Substitutions in a nanobody against a DUF488 domain-containing protein

The target was a bacterial DUF488 domain-containing protein.

Target sequence: MTDLAARLHGWGYEGRTVDDLIEFAHATASTVVVDVRLTPISRRPGFSKRRLAAALDEAGLGYLHLRALGNPRDNRPGFAEPATPAGAAAHRRFASEVLTTEGARAAVDRLVELAGVTDLVVVCFEADQTTCHRRLVIEAVASHQLVAA

Starting nanobody, numbered sequentially along the chain: EVQLVESGGGLVQAGDSLRLSCTASGRSISGLTVAWFRQAPGKEREFVSVIRLYDGITDYADSVRGRFSISADSAKNTVYLQMNSLKPEDTAVYYCAVGPVPSPRGFGREKNYDHWGQGTQVTVSS

The predicted pose of the binder on its target:
């Protein structure tokens, strides 16, 4: 039995460049970068959706934006303090209000299918995965595999 | 191991339509890229159309753009090529191919596709 969640590698562009992302994708044998930002716009060079997809294509890498797995703007402050009551509330809200939507369930299904083909990089802003919703996305893939098995 | 079977070819007249099917067995193609190529007698095999199944992105050779449409039915593990306004120049054996082709730069390159069908003949008479 293949642990598909282990093929999802979290990565954040905080303090980093697109070249760093490409290097990380190659190092993990990932061929698709999955963007889980609600709004894929950034002042950091190359991390807005269109430019990121183009740079990845130049490197032979795929790009997939899963907006349905994005964290609402007003839910983001709690993620900065994960070990607090506000952090716990933000995590519960993401799990109960975002991951339960039809769009998010379909997006998790697509991640499970992709992970059967290739390792994946799951991208959002925060370098520290404990402060980003991408950890909950990766956990959702793990939970989906156990239920679907 | 994936096995691909094309169907839907035949003899038609110029201006007619045909729909080709490419059905996969042995494994799901949902995370892969499926392309159609064609080979006319005495010519090199050429790219026709592609669909990247994980997000539905499609592309077409210039010679068929606007006339052909590629689609998929994941539940049936099948990709379709709808061919409208057929011309005698479209006469060829049509092959479907599948592979892990993640980026658009690689869509039209035959060597990026790991598994190929046996082909289905399309003949368009004037």
């Amino acid at each position: 039995m293949t642990d598909l969640a282990a093929r999802l590698h979290g990565w954040g562009y905080e303090g980093r460049t697109v070249d760093d992302l490409i290097e990380f994708a190659h190092a993990t044998a990932s061929t698709v970068v999955v963007d889980v930002r609600l709004t894929p716009i950034s002042r950091r060079p190359g991390f807005s959706k269109r430019r990121l997809a183009a740079a990845l294509d130049e490197a032979g890498l795929g790009y997939l934006h899963l907006r349905a797995l994005g964290n609402p703007r007003d839910n983001r402050p709690g993620f900065a303090e994960p070990a607090t009551p506000a952090g716990a509330a933000a995590h519960r809200r993401f799990a109960s209000e975002v991951l339960t939507t039809e769009g998010a369930r379909a997006a998790v299904d697509r991640l499970v299918e992709l992970a059967g083909v290739t390792d994946l990089v799951v991208v959002c802003f925060e370098a520290d995965q404990t402060t980003c919703h991408r950890r909950l996305v990766i956990e959702a893939v793990a939970s989906h595999q156990l239920v679907a098995a | 191991e994936v096995q691909l079977v094309e169907s839907g070819g035949g003899l038609v007249q110029a201006g007619d339509s045909l729909r080709l099917s490419c059905t996969a067995s042995g494994r799901s193609i949902s995370g892969l890229t499926v392309a159609w190529f064609r080979q006319a007698p005495g010519k090199e095999r050429e790219f026709v159309s592609v669909i990247r199944l994980y997000d539905g992105i499609t592309d077409y050779a210039d010679s068929v753009r606007g006339r052909f449409s590629i689609s998929a039915d994941s539940a049936k593990n099948t990709v379709y090529l709808q061919m409208n306004s057929l011309k005698p120049e479209d006469t060829a054996v049509y092959y479907c191919a599948v592979g892990p082709v993640p980026s658009p730069r690689g869509f039209g390159r035959e060597k990026n596709y790991d598994h190929w069908g046996q082909g289905t003949q399309v003949t368009v008479s004037s």

Nothing here was measured: the structures and the effects on binding all came from computational prediction.

Swapping L to Q at position 32, in the binder's CDR1, was predicted to leave it a weaker binder. L32 had rested against target V117, and with glutamine the complex could not be modelled reliably. A polar amide was probably a poor partner for that hydrophobic side chain.

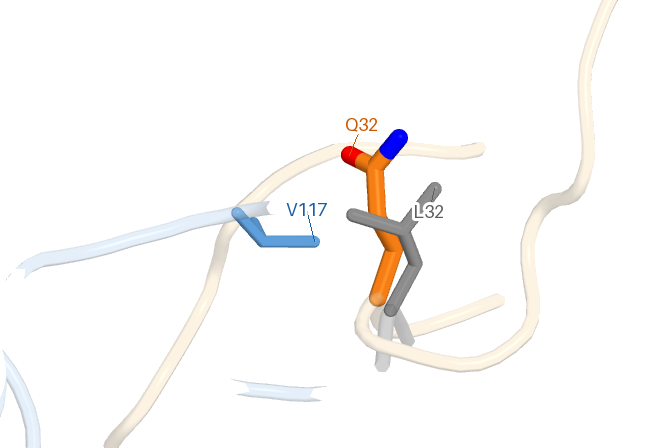
L to Q at binder position 32 beside target V117, with the old side chain gray, the new one orange and target residues blue. Dashes in these pictures mark polar contacts in a single prediction; a bond that most other predictions lack is treated as absent in the text.

Together, D to W at position 55, P to A at 102 and S to V at 103 strongly disfavored predicted binding. In the parent, D55 only grazed target Y63, L64 and R110, while P102 lay against target T31. S103 hydrogen-bonded to target D57 and nestled against G60 and L61. The variant had no dependable placement. Valine could not supply serine's hydrogen bond, but any of these substitutions might have been responsible.

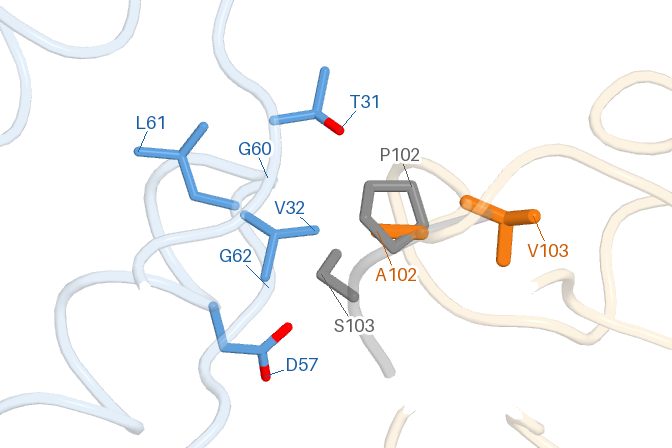
P to A at 102 and S to V at 103, overlaid on the parent's pose, near target T31, D57, G60 and L61.

Our calculations indicated that S to D at position 103, on its own, heavily disfavored complex formation. The serine's hydrogen bond to target D57 gave way to an uncertain interface. Aspartate would have brought one negative charge up to another, a likely source of repulsion.

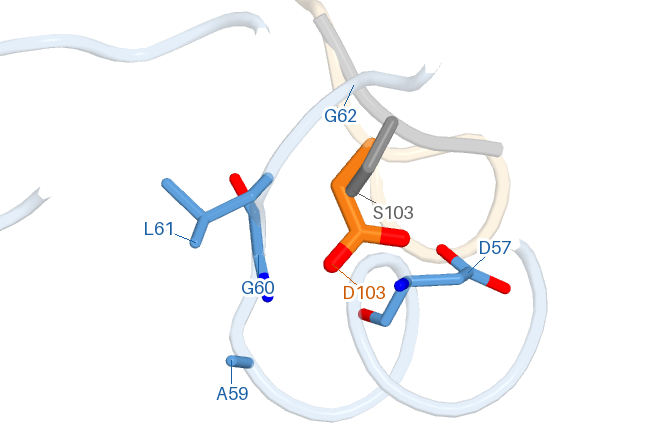
S to D at 103, overlaid on the parent's pose, near target D57, G60 and L61.

With Y to Q at position 54, in CDR2, predicted binding went down sharply. The tyrosine had covered target V32, L64 and L114 and made a backbone hydrogen bond to R110. No reliable complex emerged with glutamine, suggesting that this hydrophobic patch needed a broad, largely nonpolar partner.

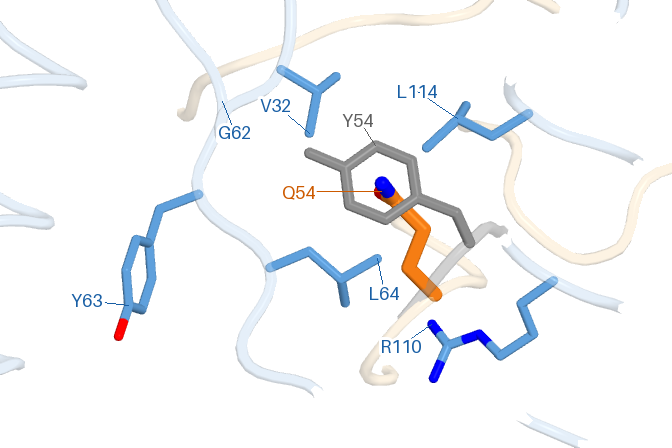
Y to Q at 54 among target V32, L64, R110 and L114.

Applied to this binder, R to Y at position 105, in CDR3, was predicted to be highly detrimental. R105 had lain along target D57 and E58, with a backbone hydrogen bond to D57. The tyrosine variant could not be placed with certainty, perhaps because a neutral, rigid ring suited these acidic residues less than a flexible, positive side chain.

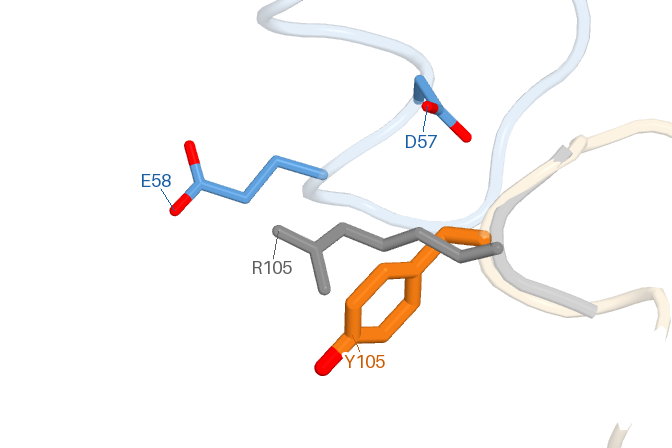
R to Y at 105 beside target D57 and E58.

Swapping G to A at position 31 was predicted to make a much stronger binder. Glycine had merely brushed target L114 and V117, whereas alanine settled against E113 and L114. The added methyl group probably filled a small gap against that helix and may also have steadied CDR1. This variant became the parent.

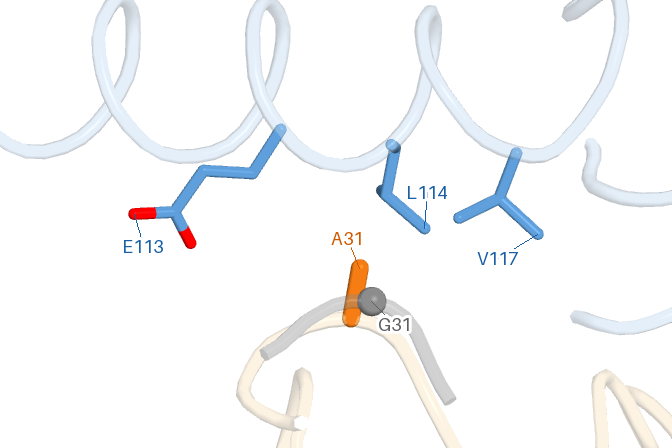
G to A at 31 near target E113, L114 and V117.

Combining Y to M at position 54, S to Y at 103 and P to M at 104 greatly disfavored binding in the prediction. The parent's Y54 covered the hydrophobic patch, S103 now hydrogen-bonded to target D57 through its backbone as well, and P104 leaned on D57. The variant found no convincing arrangement. Losing the ring at 54 or crowding position 103 could each have contributed.

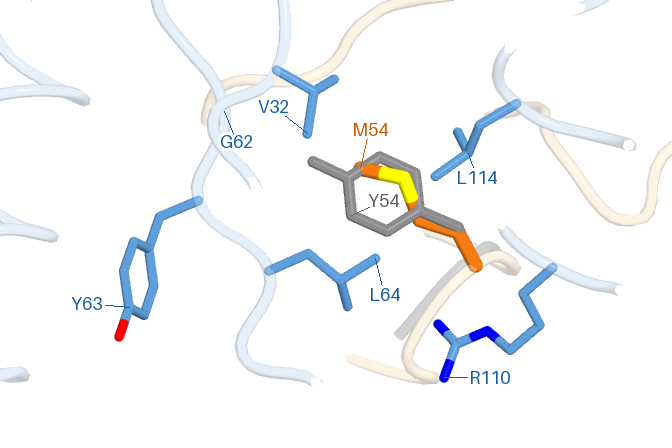
Y to M at 54 among target V32, L64, R110 and L114.

Our calculations indicated that A to F at position 31, with P to Q at 102 and S to H at 103, strongly disfavored complex formation. Compact residues that had fitted against target E113 and L114, T31, and D57, respectively, all grew larger, and the binder's placement became unreliable. Crowding was plausible, though it could not be traced to one position.

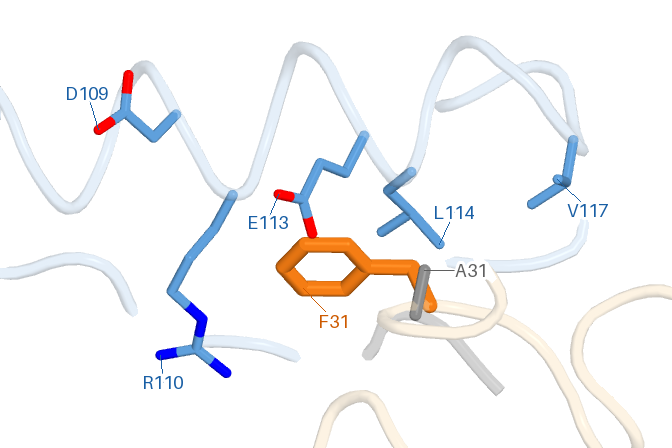
A to F at 31 near target R110, E113, L114 and V117.

With I to R at position 57 of the binder, computed binding went down. Neither side chain in this CDR2 position made lasting contact with the target, so the contacts did not explain the loss.

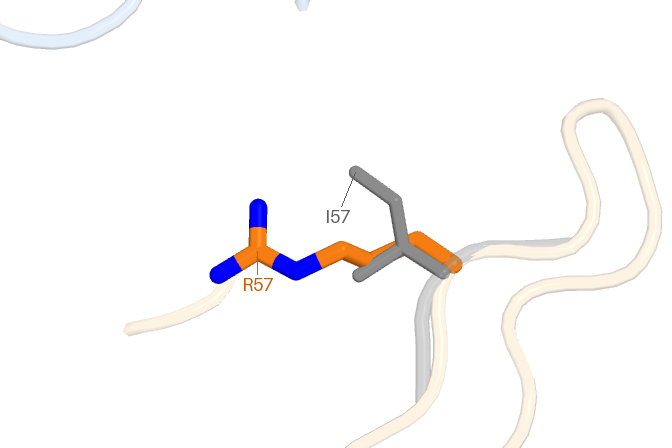
I to R at binder position 57, with no target residue close enough to be drawn.

P to L at position 100, in CDR3, was predicted to be beneficial. Proline had scarcely reached target V117, while leucine made full contact with both V117 and T118. Its longer hydrophobic side chain apparently bridged the distance. The substitution was carried forward alongside A31.

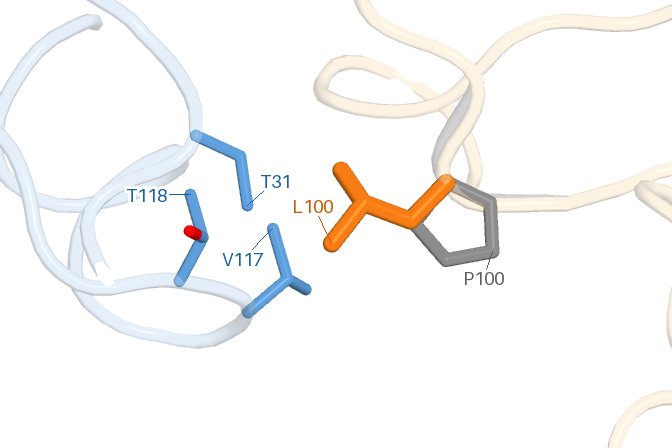
P to L at 100 near target T31, V117 and T118.

Swapping P to R at position 102 left a much weaker binder in the prediction. Arginine still lay against target T31, as proline had, but binder L100 lost its contact with target T118 and binder S103 lost its contact with target L61. Proline may therefore have held CDR3 in a shape that positioned its neighbors.

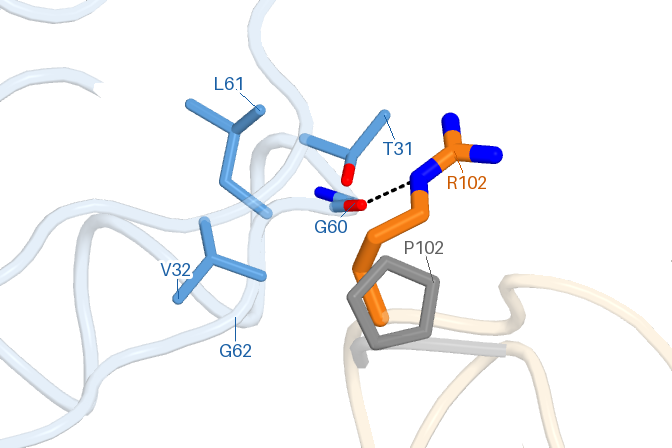
P to R at 102 near target T31, V32, G60 and L61.

Y to D at position 54 strongly disfavored modelled binding. Where the tyrosine ring had spread over target V32, L64 and L114, aspartate yielded no trustworthy interface. As with glutamine, the likely problem was a smaller, polar group facing hydrophobic side chains, this time with a charge to bury.

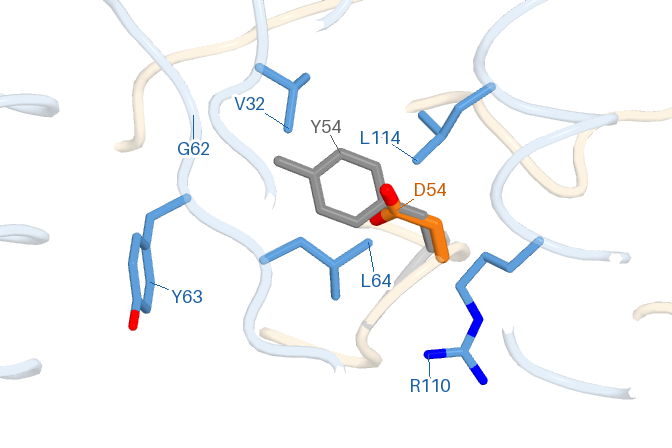
Y to D at 54, overlaid on the parent's pose, among target V32, L64, R110 and L114.

Our calculations indicated that L to S at position 100, P to Y at 102 and S to L at 103 together heavily disfavored complex formation. The parent's residues had engaged target V117 and T118, T31, and D57, respectively, but the variant could not be positioned reliably. It gave up hydrophobic reach, proline's rigidity and a hydroxyl at once, so the cause remained open.

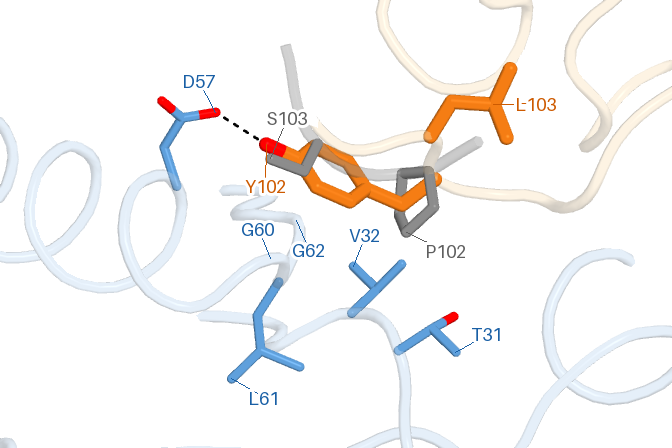
P to Y at 102 and S to L at 103 near target T31, V32, D57, G60 and L61.

With R to P at position 52, predicted binding fell steeply. Arginine had only skimmed target G62 and Y63, and proline made no persistent contact. The larger changes were elsewhere: binder Y54 came away from target V32 and L64, and binder L100 from V117, although binder S103 gained packing against target D57. Proline probably distorted CDR2 and displaced the ring at 54.

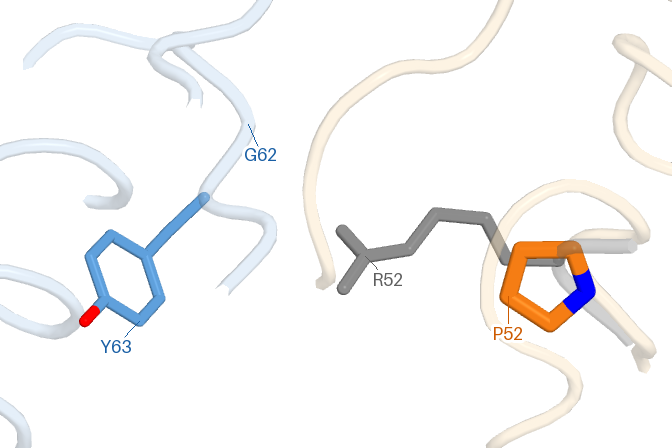
R to P at 52 beside target G62 and Y63.

Applied together, Y to W at position 54, L to D at 100 and P to Q at 102 were predicted to be very detrimental. The parent's contacts with the hydrophobic patch and with target V117, T118 and T31 gave way to an unresolved complex. Tryptophan may have been too large, but a charge beside V117 or the missing proline could equally have explained it.

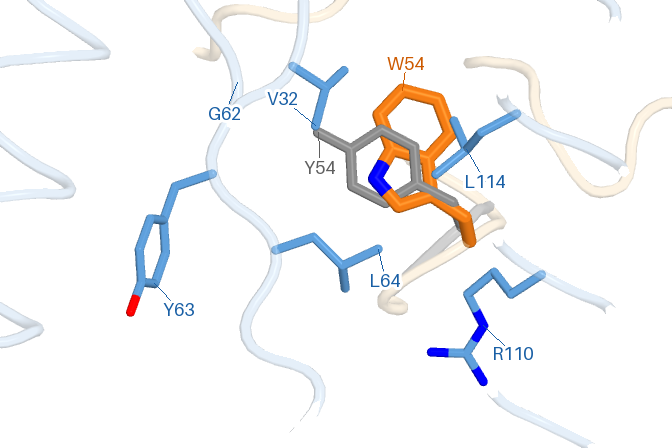
Y to W at 54, overlaid on the parent's pose, among target V32, L64, R110 and L114.

Swapping L to A at position 32, D to R at 55 and R to L at 105 was predicted to leave a far weaker binder. In the parent, L32 touched target V117, D55 lay just within reach of Y63 and L64, and R105 by now formed a salt bridge with E58. The variant had no well-defined binding mode. A shorter side chain at 32 and a lost charge at 105 were both plausible causes.

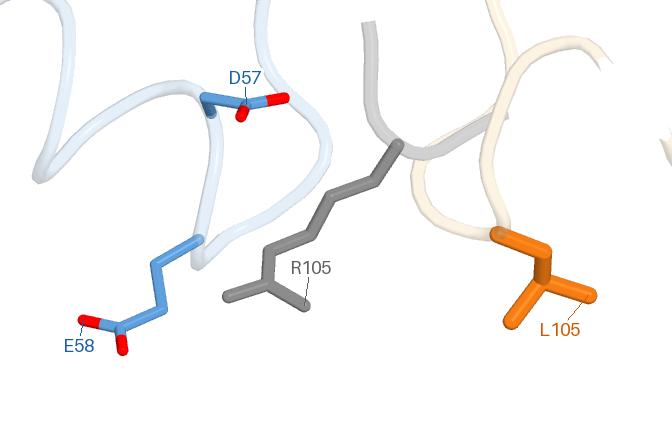
R to L at 105, overlaid on the parent's pose, beside target D57 and E58.

Within CDR3, L to A at position 100, P to L at 102 and R to D at 105 greatly disfavored predicted binding. These positions had met target V117 and T118, T31, and D57 and E58, respectively, and the new complex was too uncertain to interpret. Aspartate at 105 would have faced acidic residues, though its effect was not isolated.

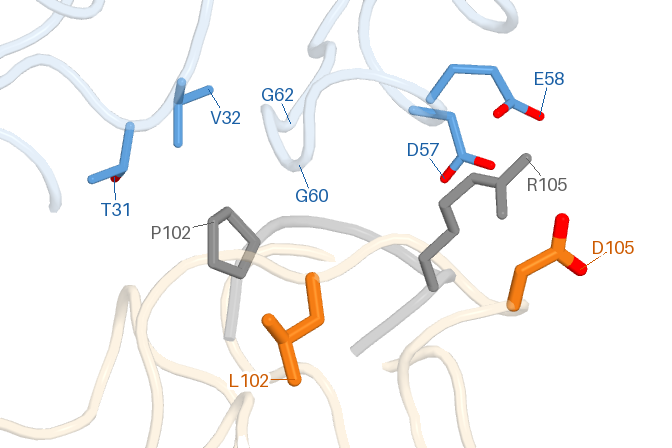
R to D at 105 and P to L at 102 near target T31, V32, D57 and E58.

Our calculations indicated that S to G at position 30, Y to F at 54 and G to R at 106 together favored complex formation. S30 had hydrogen-bonded to target E113; glycine hardly met it, but binder S28 took up a hydrogen bond there. F54 kept tyrosine's contacts, suggesting that the hydroxyl was dispensable. R106 just reached target G60, where glycine had made no regular contact.

Elsewhere, binder R52 gained a hydrogen bond to the backbone of target Y63, and binder P102 gained contact with target V32. Binder L100 lost its packing on target V117, and binder R105 its salt bridge with target E58. No single substitution could be credited, and all three were kept.

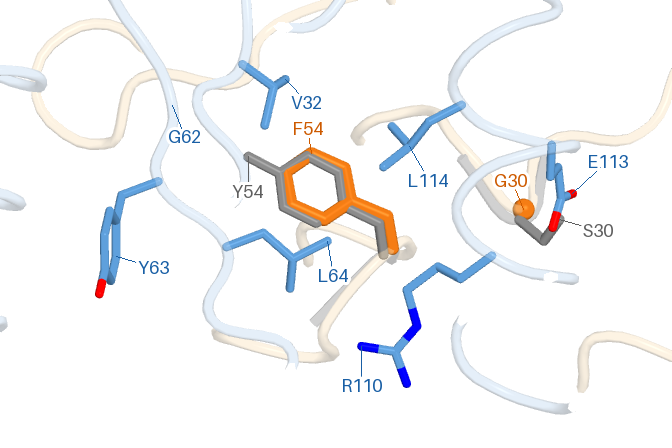
Y to F at 54 and S to G at 30 near target V32, L64, R110, E113 and L114.

This variant was the best overall, carrying G30, A31, F54, L100 and R106. Its interface was modelled with confidence, and its predicted binding was far better than that of the starting nanobody.

Final sequence: EVQLVESGGGLVQAGDSLRLSCTASGRSIGALTVAWFRQAPGKEREFVSVIRLFDGITDYADSVRGRFSISADSAKNTVYLQMNSLKPEDTAVYYCAVGLVPSPRRFGREKNYDHWGQGTQVTVSS

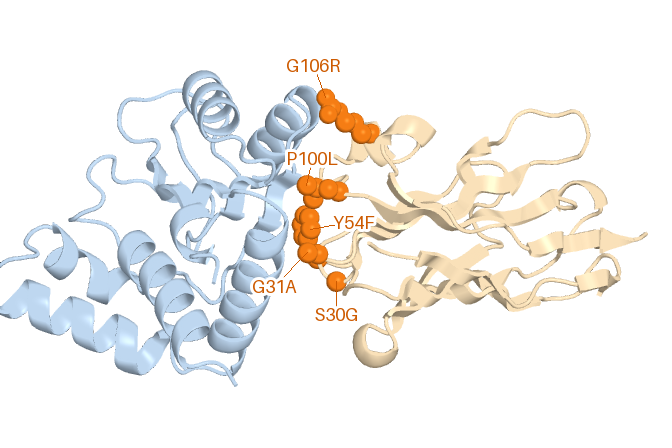
The whole final complex, with the target pale blue, the binder pale orange and side chains that differ from the start as orange spheres.

For this target, the predictions favored a tyrosine or phenylalanine ring at binder position 54, over target V32, L64 and L114. In CDR1 they favored a small alanine at 31 against target E113 and L114, leucine at 32 against V117, and a nearby serine to hydrogen-bond with E113. In CDR3 they favored proline at 102 against target T31 and V32, a small hydrogen-bonding serine at 103 for D57, and arginine at 105 along D57 and E58. Proline at 104 also lay against D57 but was never changed alone. Leucine at 100 helped when introduced, although it was not among the final design's steady contacts.

The predictions argued against glutamine at binder position 32, glutamine or aspartate at 54, a negative charge at 103, tyrosine at 105, and arginine at 57 or 102. They also disfavored proline at 52, where a residue with little direct contact still appeared to support the interface around it.